# Mutating a nanobody against a Parageobacillus NUDIX protein

The target was a NUDIX domain-containing protein from Parageobacillus.

Target sequence (possibly a single domain): MAEARIFGDRLEHVHYHVRKGAYAVSINDGMVAAVKTPTGYFLPGGGLEGTEILENCLKREVLGETGHHIRILLFIGRAQKYFYSTTFHDYMDSAGFFYIAEMWESTILFAKKTTN

Starting nanobody (numbered sequentially along the chain): QVQLQESGGGLVQPGGSLRLSCAASGRTSGMNLLSWFRQAPGKEREFVAVANLDTGATFYADSVQGRFTVSRDDAKNTVYLQMNSLKPEDTAVYYCAIIVLHFPRLDSLYWGQGTQVTVSA

All structures here were predicted, and every outcome was computed from their interfaces rather than measured.

## 1. Phe103 and Tyr110

This mutant had tyrosine in place of Phe103 and leucine in place of Tyr110, both in CDR3. Phe103 lay among target residues Phe7, Tyr23, Ala79, Lys81, Ser94, Ala95, Gly96 and Phe98, while Tyr110 had no consistent partner.

Predicted affinity was essentially unchanged, so the starting design remained the parent. Tyr103 kept those neighbours and added hydrogen bonds to the target's Ser94 and Ala95 backbone; Leu110 found no partner. The new bonds may only have repaid the cost of taking a hydroxyl out of water.

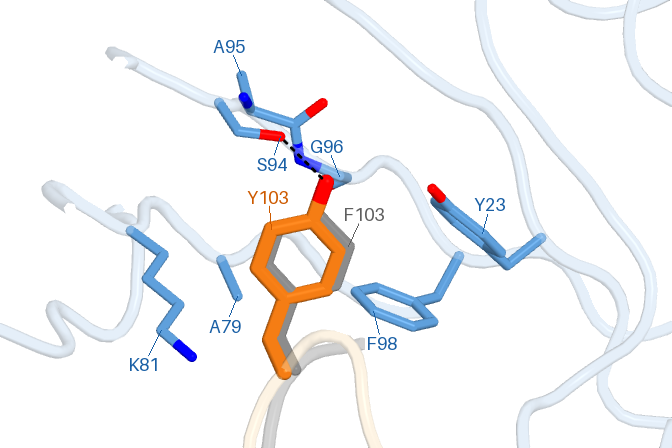
Tyrosine in place of Phe103 near target Tyr23, Ser94 and Ala95, with the old side chain gray, the new one orange and target residues blue. These views use one predicted model apiece and draw its polar contacts as dashes; only those that persist from model to model count as bonds in the text.

## 2. His102

Next came tyrosine in place of His102, a CDR3 residue resting against the target's Phe7.

The mutant was predicted to bind about as well as the parent and was not kept. Tyr102 also met Phe7, suggesting that either ring could serve. Nearby, Pro104 gained contact with target Tyr23, and Arg105 lost its hydrogen bond to the backbone of target Thr39.

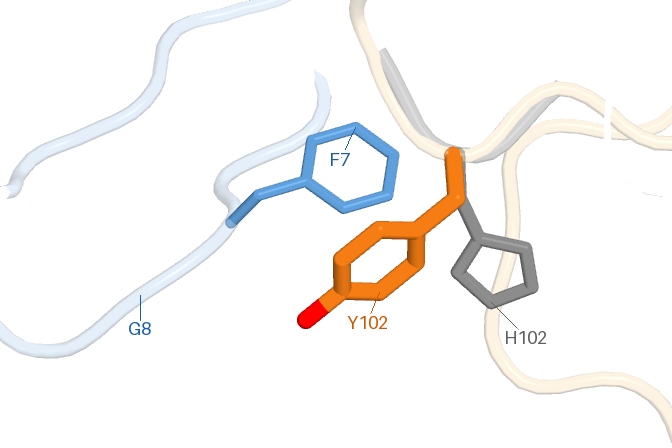
Tyrosine in place of His102, with target Phe7 and Gly8.

## 3. Leu109

Methionine went in place of Leu109, which only grazed the target's Gly30 from CDR3.

The modelled interface held steady, and the parent stayed. Met109 reached target Val32, but the nanobody's Leu33 lost contact with target Ile76, so a gain and a loss may have cancelled.

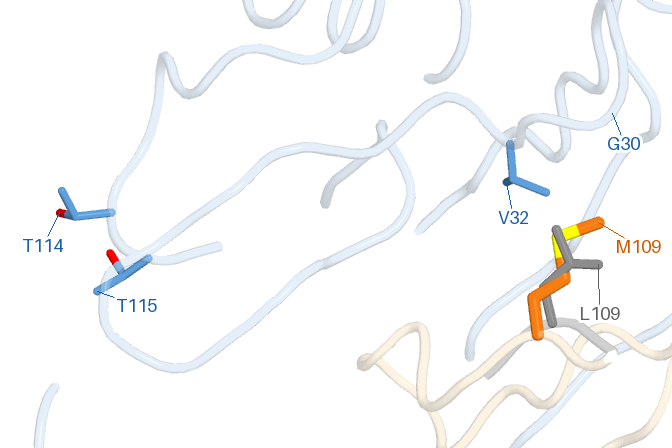
Methionine in place of Leu109, with target Gly30 and Val32.

## 4. Arg105

This mutant carried lysine in place of Arg105. The CDR3 arginine lay against the target's Phe42 and hydrogen-bonded to the backbone of its Thr39.

Predicted binding hardly moved, and the mutation was dropped. Lysine reproduced both interactions, as another long, positively charged side chain reasonably might.

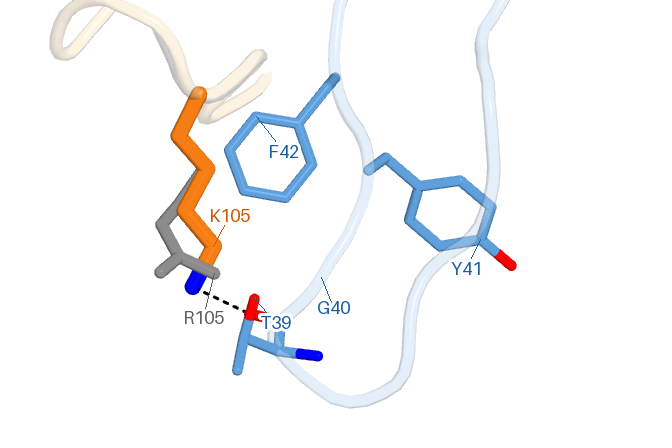
Lysine in place of Arg105, with target Thr39 and Phe42.

## 5. Ala57 and His102

Two mutations came together: tryptophan in place of Ala57 in CDR2, and aspartate in place of His102. Ala57 had only brushed the target's Ile76, and His102 had leaned on its Phe7.

The mutant was expected to be a weaker binder and was discarded. Trp57 reached target Ala2 and Phe75, whereas Asp102 kept little contact with Phe7. A short, charged side chain is a poor partner for a phenyl ring, but the bulky tryptophan could also have been responsible.

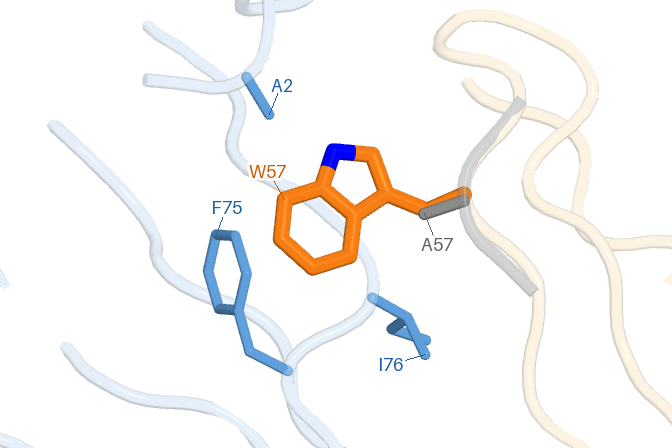
Tryptophan in place of Ala57, with target Ala2, Phe75 and Ile76.

## 6. Ser29

In CDR1, methionine was put in place of Ser29, whose backbone hydrogen-bonded to the target's Arg5.

Predicted affinity stayed about level, leaving the parent as it was. Met29 had no lasting contact with the target, so the lost hydrogen bond seemed dispensable.

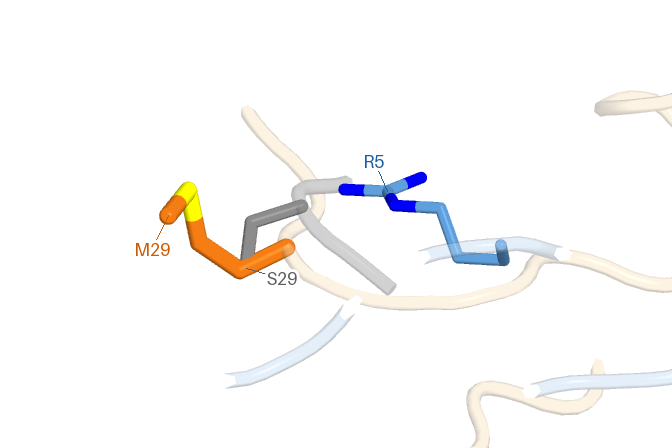
Methionine in place of Ser29, with target Arg5.

## 7. Phe59 and Leu101

Here there was tryptophan in place of Phe59 and histidine in place of Leu101. Phe59 in CDR2 covered the target's Leu73 and Leu74, and Leu101 in CDR3 touched its Leu43 and Phe98.

The modelled interface deteriorated sharply, and neither mutation was kept. The mutant could not be placed on the target with confidence, so no new contacts could be assigned. Crowding by tryptophan or a polar histidine in greasy surroundings might each explain it.

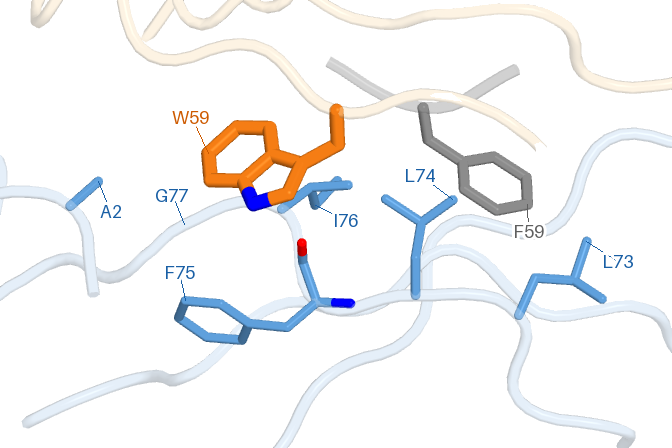
Tryptophan in place of Phe59, with target Leu73, Leu74 and Ile76.

## 8. Pro104

This mutant had glycine in place of Pro104, which sat in CDR3 against the target's Phe42.

The mutation was predicted to strengthen binding, and the mutant became the parent. Gly104 formed a backbone-to-backbone hydrogen bond with target Leu43. Phe103 gained target Gln80, although both it and Leu101 lost target Phe98. Glycine has the backbone NH that proline lacks, plus much more freedom, which probably let the loop pair with the target's main chain.

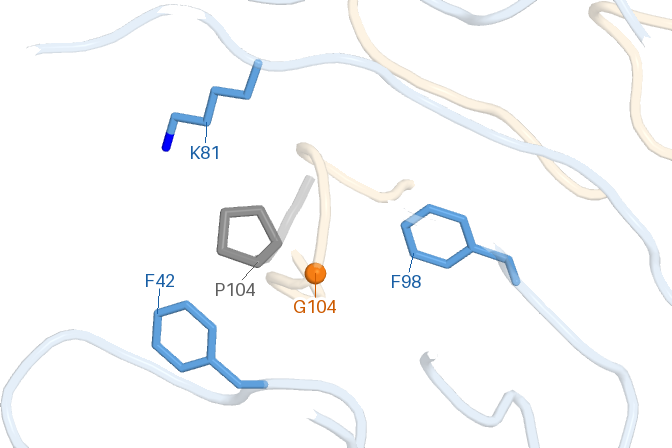
Glycine in place of Pro104, with target Phe42, Lys81 and Phe98.

## 9. Leu106

Further along CDR3, proline went in place of Leu106. The leucine touched the target's Val32 and Tyr41, and shared a main-chain hydrogen bond with Tyr41.

Predicted affinity fell, so leucine stayed. Pro106 contacted target Phe42 and Leu43 instead, the hydrogen bond disappeared, and Phe59 lost target Ile100. Proline cannot donate a backbone hydrogen bond, which likely disrupted the pairing.

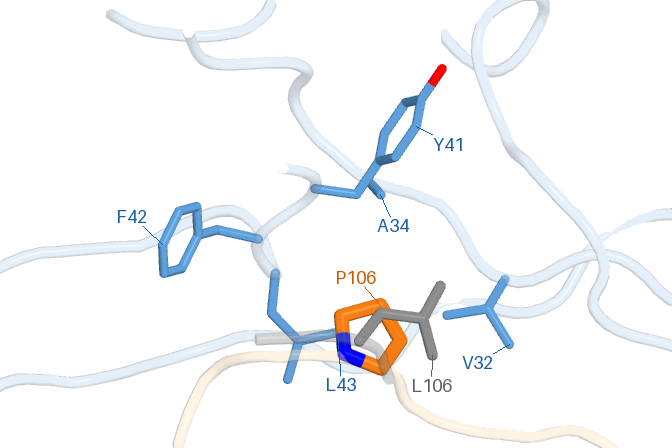
Proline in place of Leu106, with target Val32, Tyr41, Phe42 and Leu43.

## 10. Asn52

The mutation was isoleucine in place of Asn52, a CDR2 residue that touched the target's Ile76 and hydrogen-bonded to its backbone.

This mutant was predicted to bind worse and was set aside. Ile52 still touched Ile76 but could not make the side-chain hydrogen bond. Phe103 regained target Phe98, while the nanobody's Gly30, Phe59 and Ile99 lost their links to target Arg5, Ile100 and Val32, respectively. The asparagine may therefore have helped position the whole nanobody.

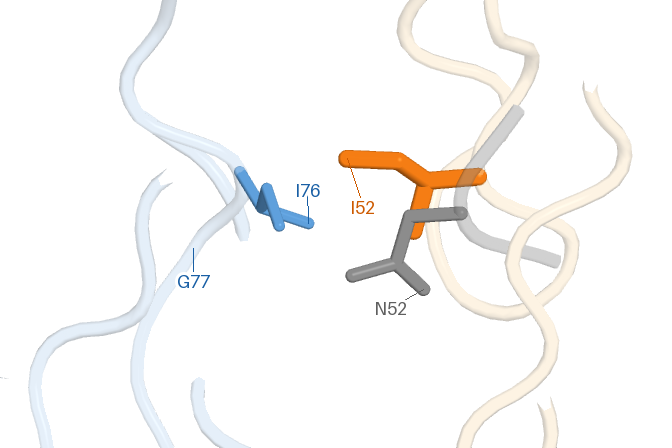
Isoleucine in place of Asn52, with target Ile76 and Gly77.

## 11. Arg105

Alanine was tried in place of Arg105, which in this parent simply rested on the target's Phe42.

No real change in binding was predicted, and arginine was retained. Ala105 still touched Phe42. Together with the lysine result, this suggested that neither length nor charge mattered much here.

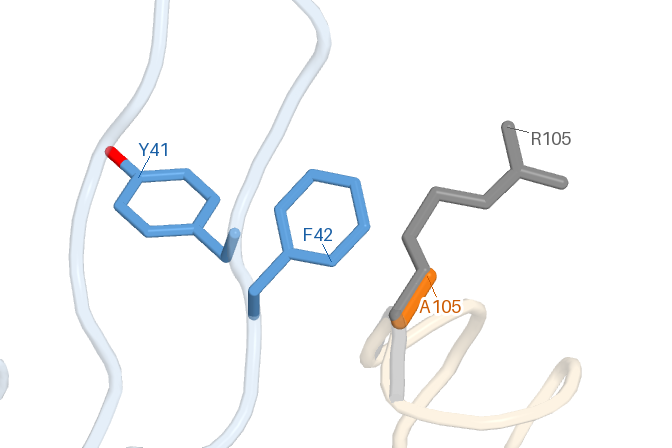
Alanine in place of Arg105, with target Tyr41 and Phe42.

## 12. Met31 and Leu101

This mutant combined threonine in place of Met31 with isoleucine in place of Leu101. The nanobody's Met31, in CDR1, contacted target Phe98, and Leu101 contacted target Leu43.

It was expected to be a much weaker binder and went no further. Thr31 lost Phe98 and only skimmed target Arg5 and Phe7. Ile101 kept Leu43, while Phe59 lost target Ile100. Threonine was plausibly too short and polar, though isoleucine's branching next to the backbone could also have disturbed CDR3.

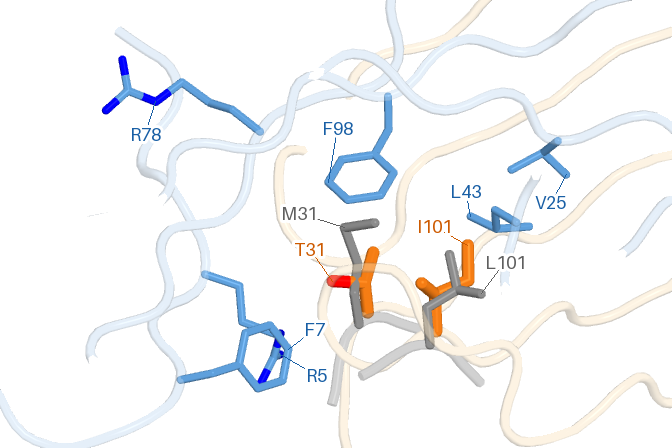
Threonine in place of Met31 and isoleucine in place of Leu101, with target Arg5, Phe7, Leu43 and Phe98.

## 13. Gly30

Tryptophan went in place of Gly30 in the nanobody's CDR1, where the backbone hydrogen-bonded to the target's Arg5.

Predicted affinity fell steeply, and glycine stayed. Trp30 spread over target Arg5, Phe7, Arg78, Ala79 and Phe98, but the hydrogen bond was gone. The extra contact evidently did not compensate, perhaps because the loop needed a shape or a close approach that glycine allowed.

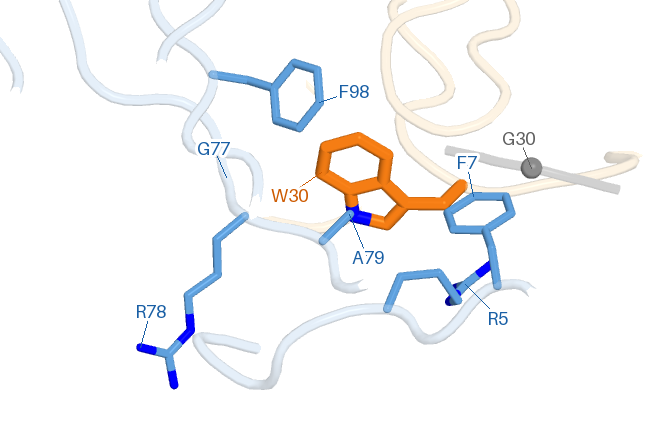
Tryptophan in place of Gly30, with target Arg5, Phe7, Arg78, Ala79 and Phe98.

## 14. Met31 and Ala57

The mutations were leucine in place of Met31 and valine in place of Ala57. The methionine lay against the target's Phe98, and the alanine was just within reach of its Ile76.

The modelled interface improved, and both mutations passed into the new parent. Leu31 touched Arg5 as well as Phe98 on the target, Val57 settled against Ile76, and Leu101 recovered Phe98. Both new side chains probably fitted their hydrophobic partners more snugly, but their contributions could not be separated.

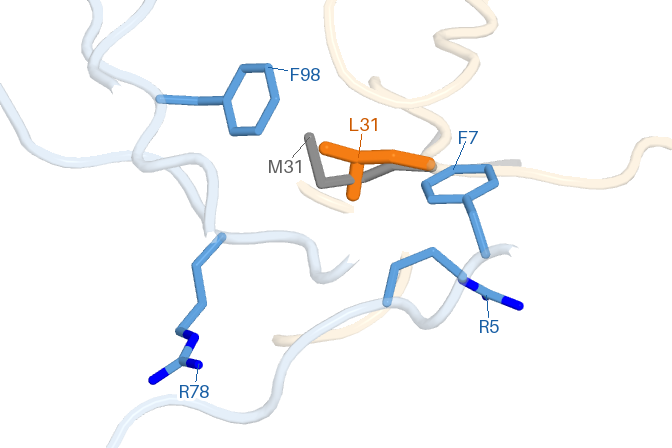
Leucine in place of Met31, with target Arg5, Phe7 and Phe98.

## 15. Ile99

This mutant had leucine in place of Ile99, a CDR3 residue touching the target's Val32.

It was expected to bind much like the parent and was not adopted. Leu99 kept the same contact, so this spot seemed indifferent to the branching of the two isomers.

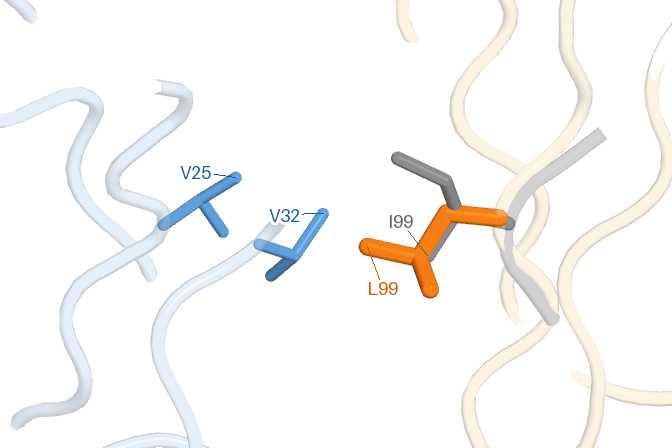
Leucine in place of Ile99, with target Val25 and Val32.

## 16. Leu109

Methionine in place of Leu109 was tried again, now in a parent where the leucine had no consistent target contact.

The mutant was predicted to bind better and took over as the parent. Met109 reached target Val32, presumably helped by its longer, unbranched chain. It had done so in mutant 3 as well, but this time no contact was lost elsewhere, which may explain the difference.

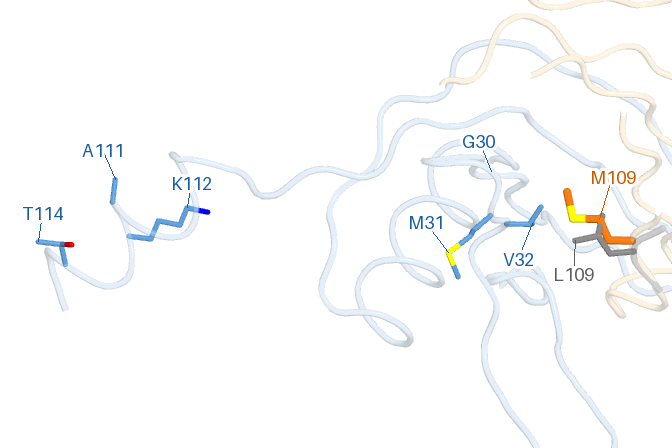
Methionine in place of Leu109, with target Gly30, Met31 and Val32.

## 17. Val57

Glycine was put in place of Val57, the CDR2 residue now nestled against the target's Ile76.

The mutation was predicted to weaken binding greatly, so valine remained. Gly57 made only marginal contact with Ile76. Lost hydrophobic packing was a likely factor, but the original alanine had made little contact too, so added flexibility in CDR2 may also have mattered.

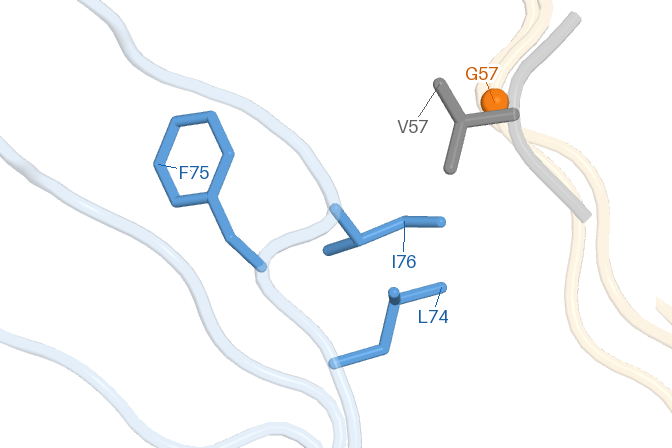
Glycine in place of Val57, with target Leu74, Phe75 and Ile76.

## 18. His102

This mutant carried glycine in place of His102, whose ring still lay against the target's Phe7.

The modelled interface deteriorated, and the parent was kept. Gly102 scarcely reached Phe7. Since tyrosine had been tolerated and the aspartate-containing mutant had fared worse, a ring appeared useful at this position.

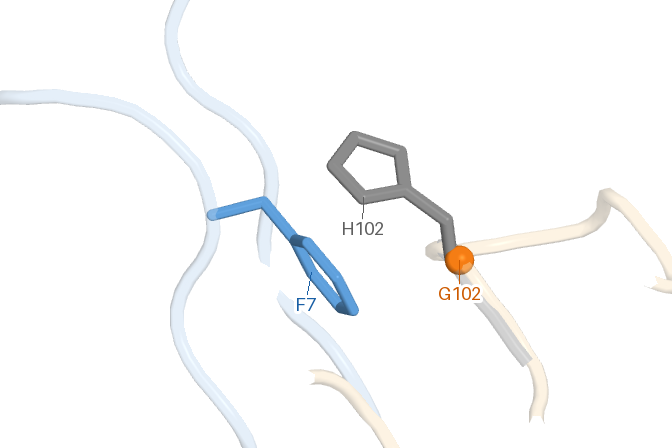
Glycine in place of His102, with target Phe7.

## 19. Gly30 and Asn32

Both mutations were in the nanobody's CDR1: leucine in place of Gly30 and glutamine in place of Asn32. The glycine's backbone hydrogen-bonded to target Arg5, while Asn32 had no regular partner on the target.

The pair was predicted to weaken binding and was not carried forward. Leu30 touched target Phe7 but lost the hydrogen bond, Gln32 stayed out of contact, and Ile99 gained target Ile27. The resemblance to mutant 13 pointed to position 30, although an effect of glutamine on the loop could not be excluded.

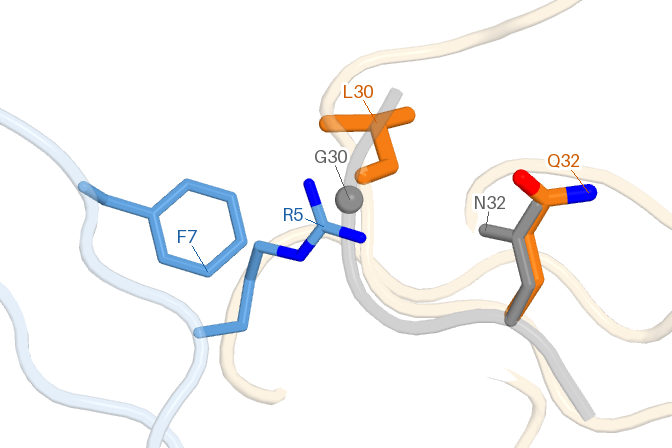
Leucine in place of Gly30 and glutamine in place of Asn32, with target Arg5 and Phe7.

## The best design and what the target wants

Mutant 16 was the best design, with a confidently modelled interface and far better predicted binding than the start. It carried leucine in place of Met31, valine in place of Ala57, glycine in place of Pro104 and methionine in place of Leu109.

Final sequence: QVQLQESGGGLVQPGGSLRLSCAASGRTSGLNLLSWFRQAPGKEREFVAVANLDTGVTFYADSVQGRFTVSRDDAKNTVYLQMNSLKPEDTAVYYCAIIVLHFGRLDSMYWGQGTQVTVSA

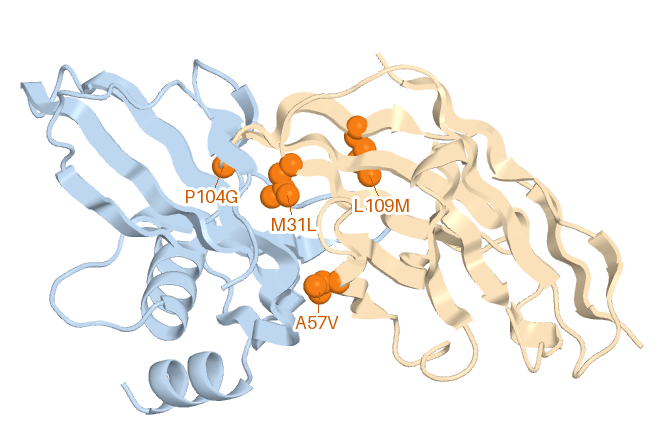
The final complex, with the target pale blue, the nanobody pale orange and the side chains that differ from the start shown as orange spheres.

The predictions favored hydrophobic side chains of moderate size, supported by hydrogen bonds involving the backbone. In CDR3, that meant Gly104 and Leu106 pairing with the main chain of target Leu43 and Tyr41. It also meant a ring at 102 against target Phe7, an aromatic residue at 103 among target Tyr23, Ala79, Lys81 and Ser94, and Leu101 against target Leu43 and Phe98. Target Val32 suited methionine at 109 and either isoleucine or leucine at 99.

In CDR1, the models favored Gly30 bonding to target Arg5 and Leu31 covering target Phe98. In CDR2, they favored Asn52 and Val57 at target Ile76, with Phe59 over target Leu73, Leu74 and Ile100. The evidence for nanobody positions 31, 59 and 101 came only from double mutants. Asp54's salt bridge to target Arg5 and the framework contacts around target Ile27 and Gly30 were present but untested.

Nanobody positions 29, 105 and 110 tolerated the replacements tried. The predictions argued against proline at 104 or 106, bulk at 30, glycine at 57 or 102, and a purely hydrophobic residue at 52. Extra side-chain contact did not make up for the hydrogen bond lost at position 30, nor did substitute contacts at 106.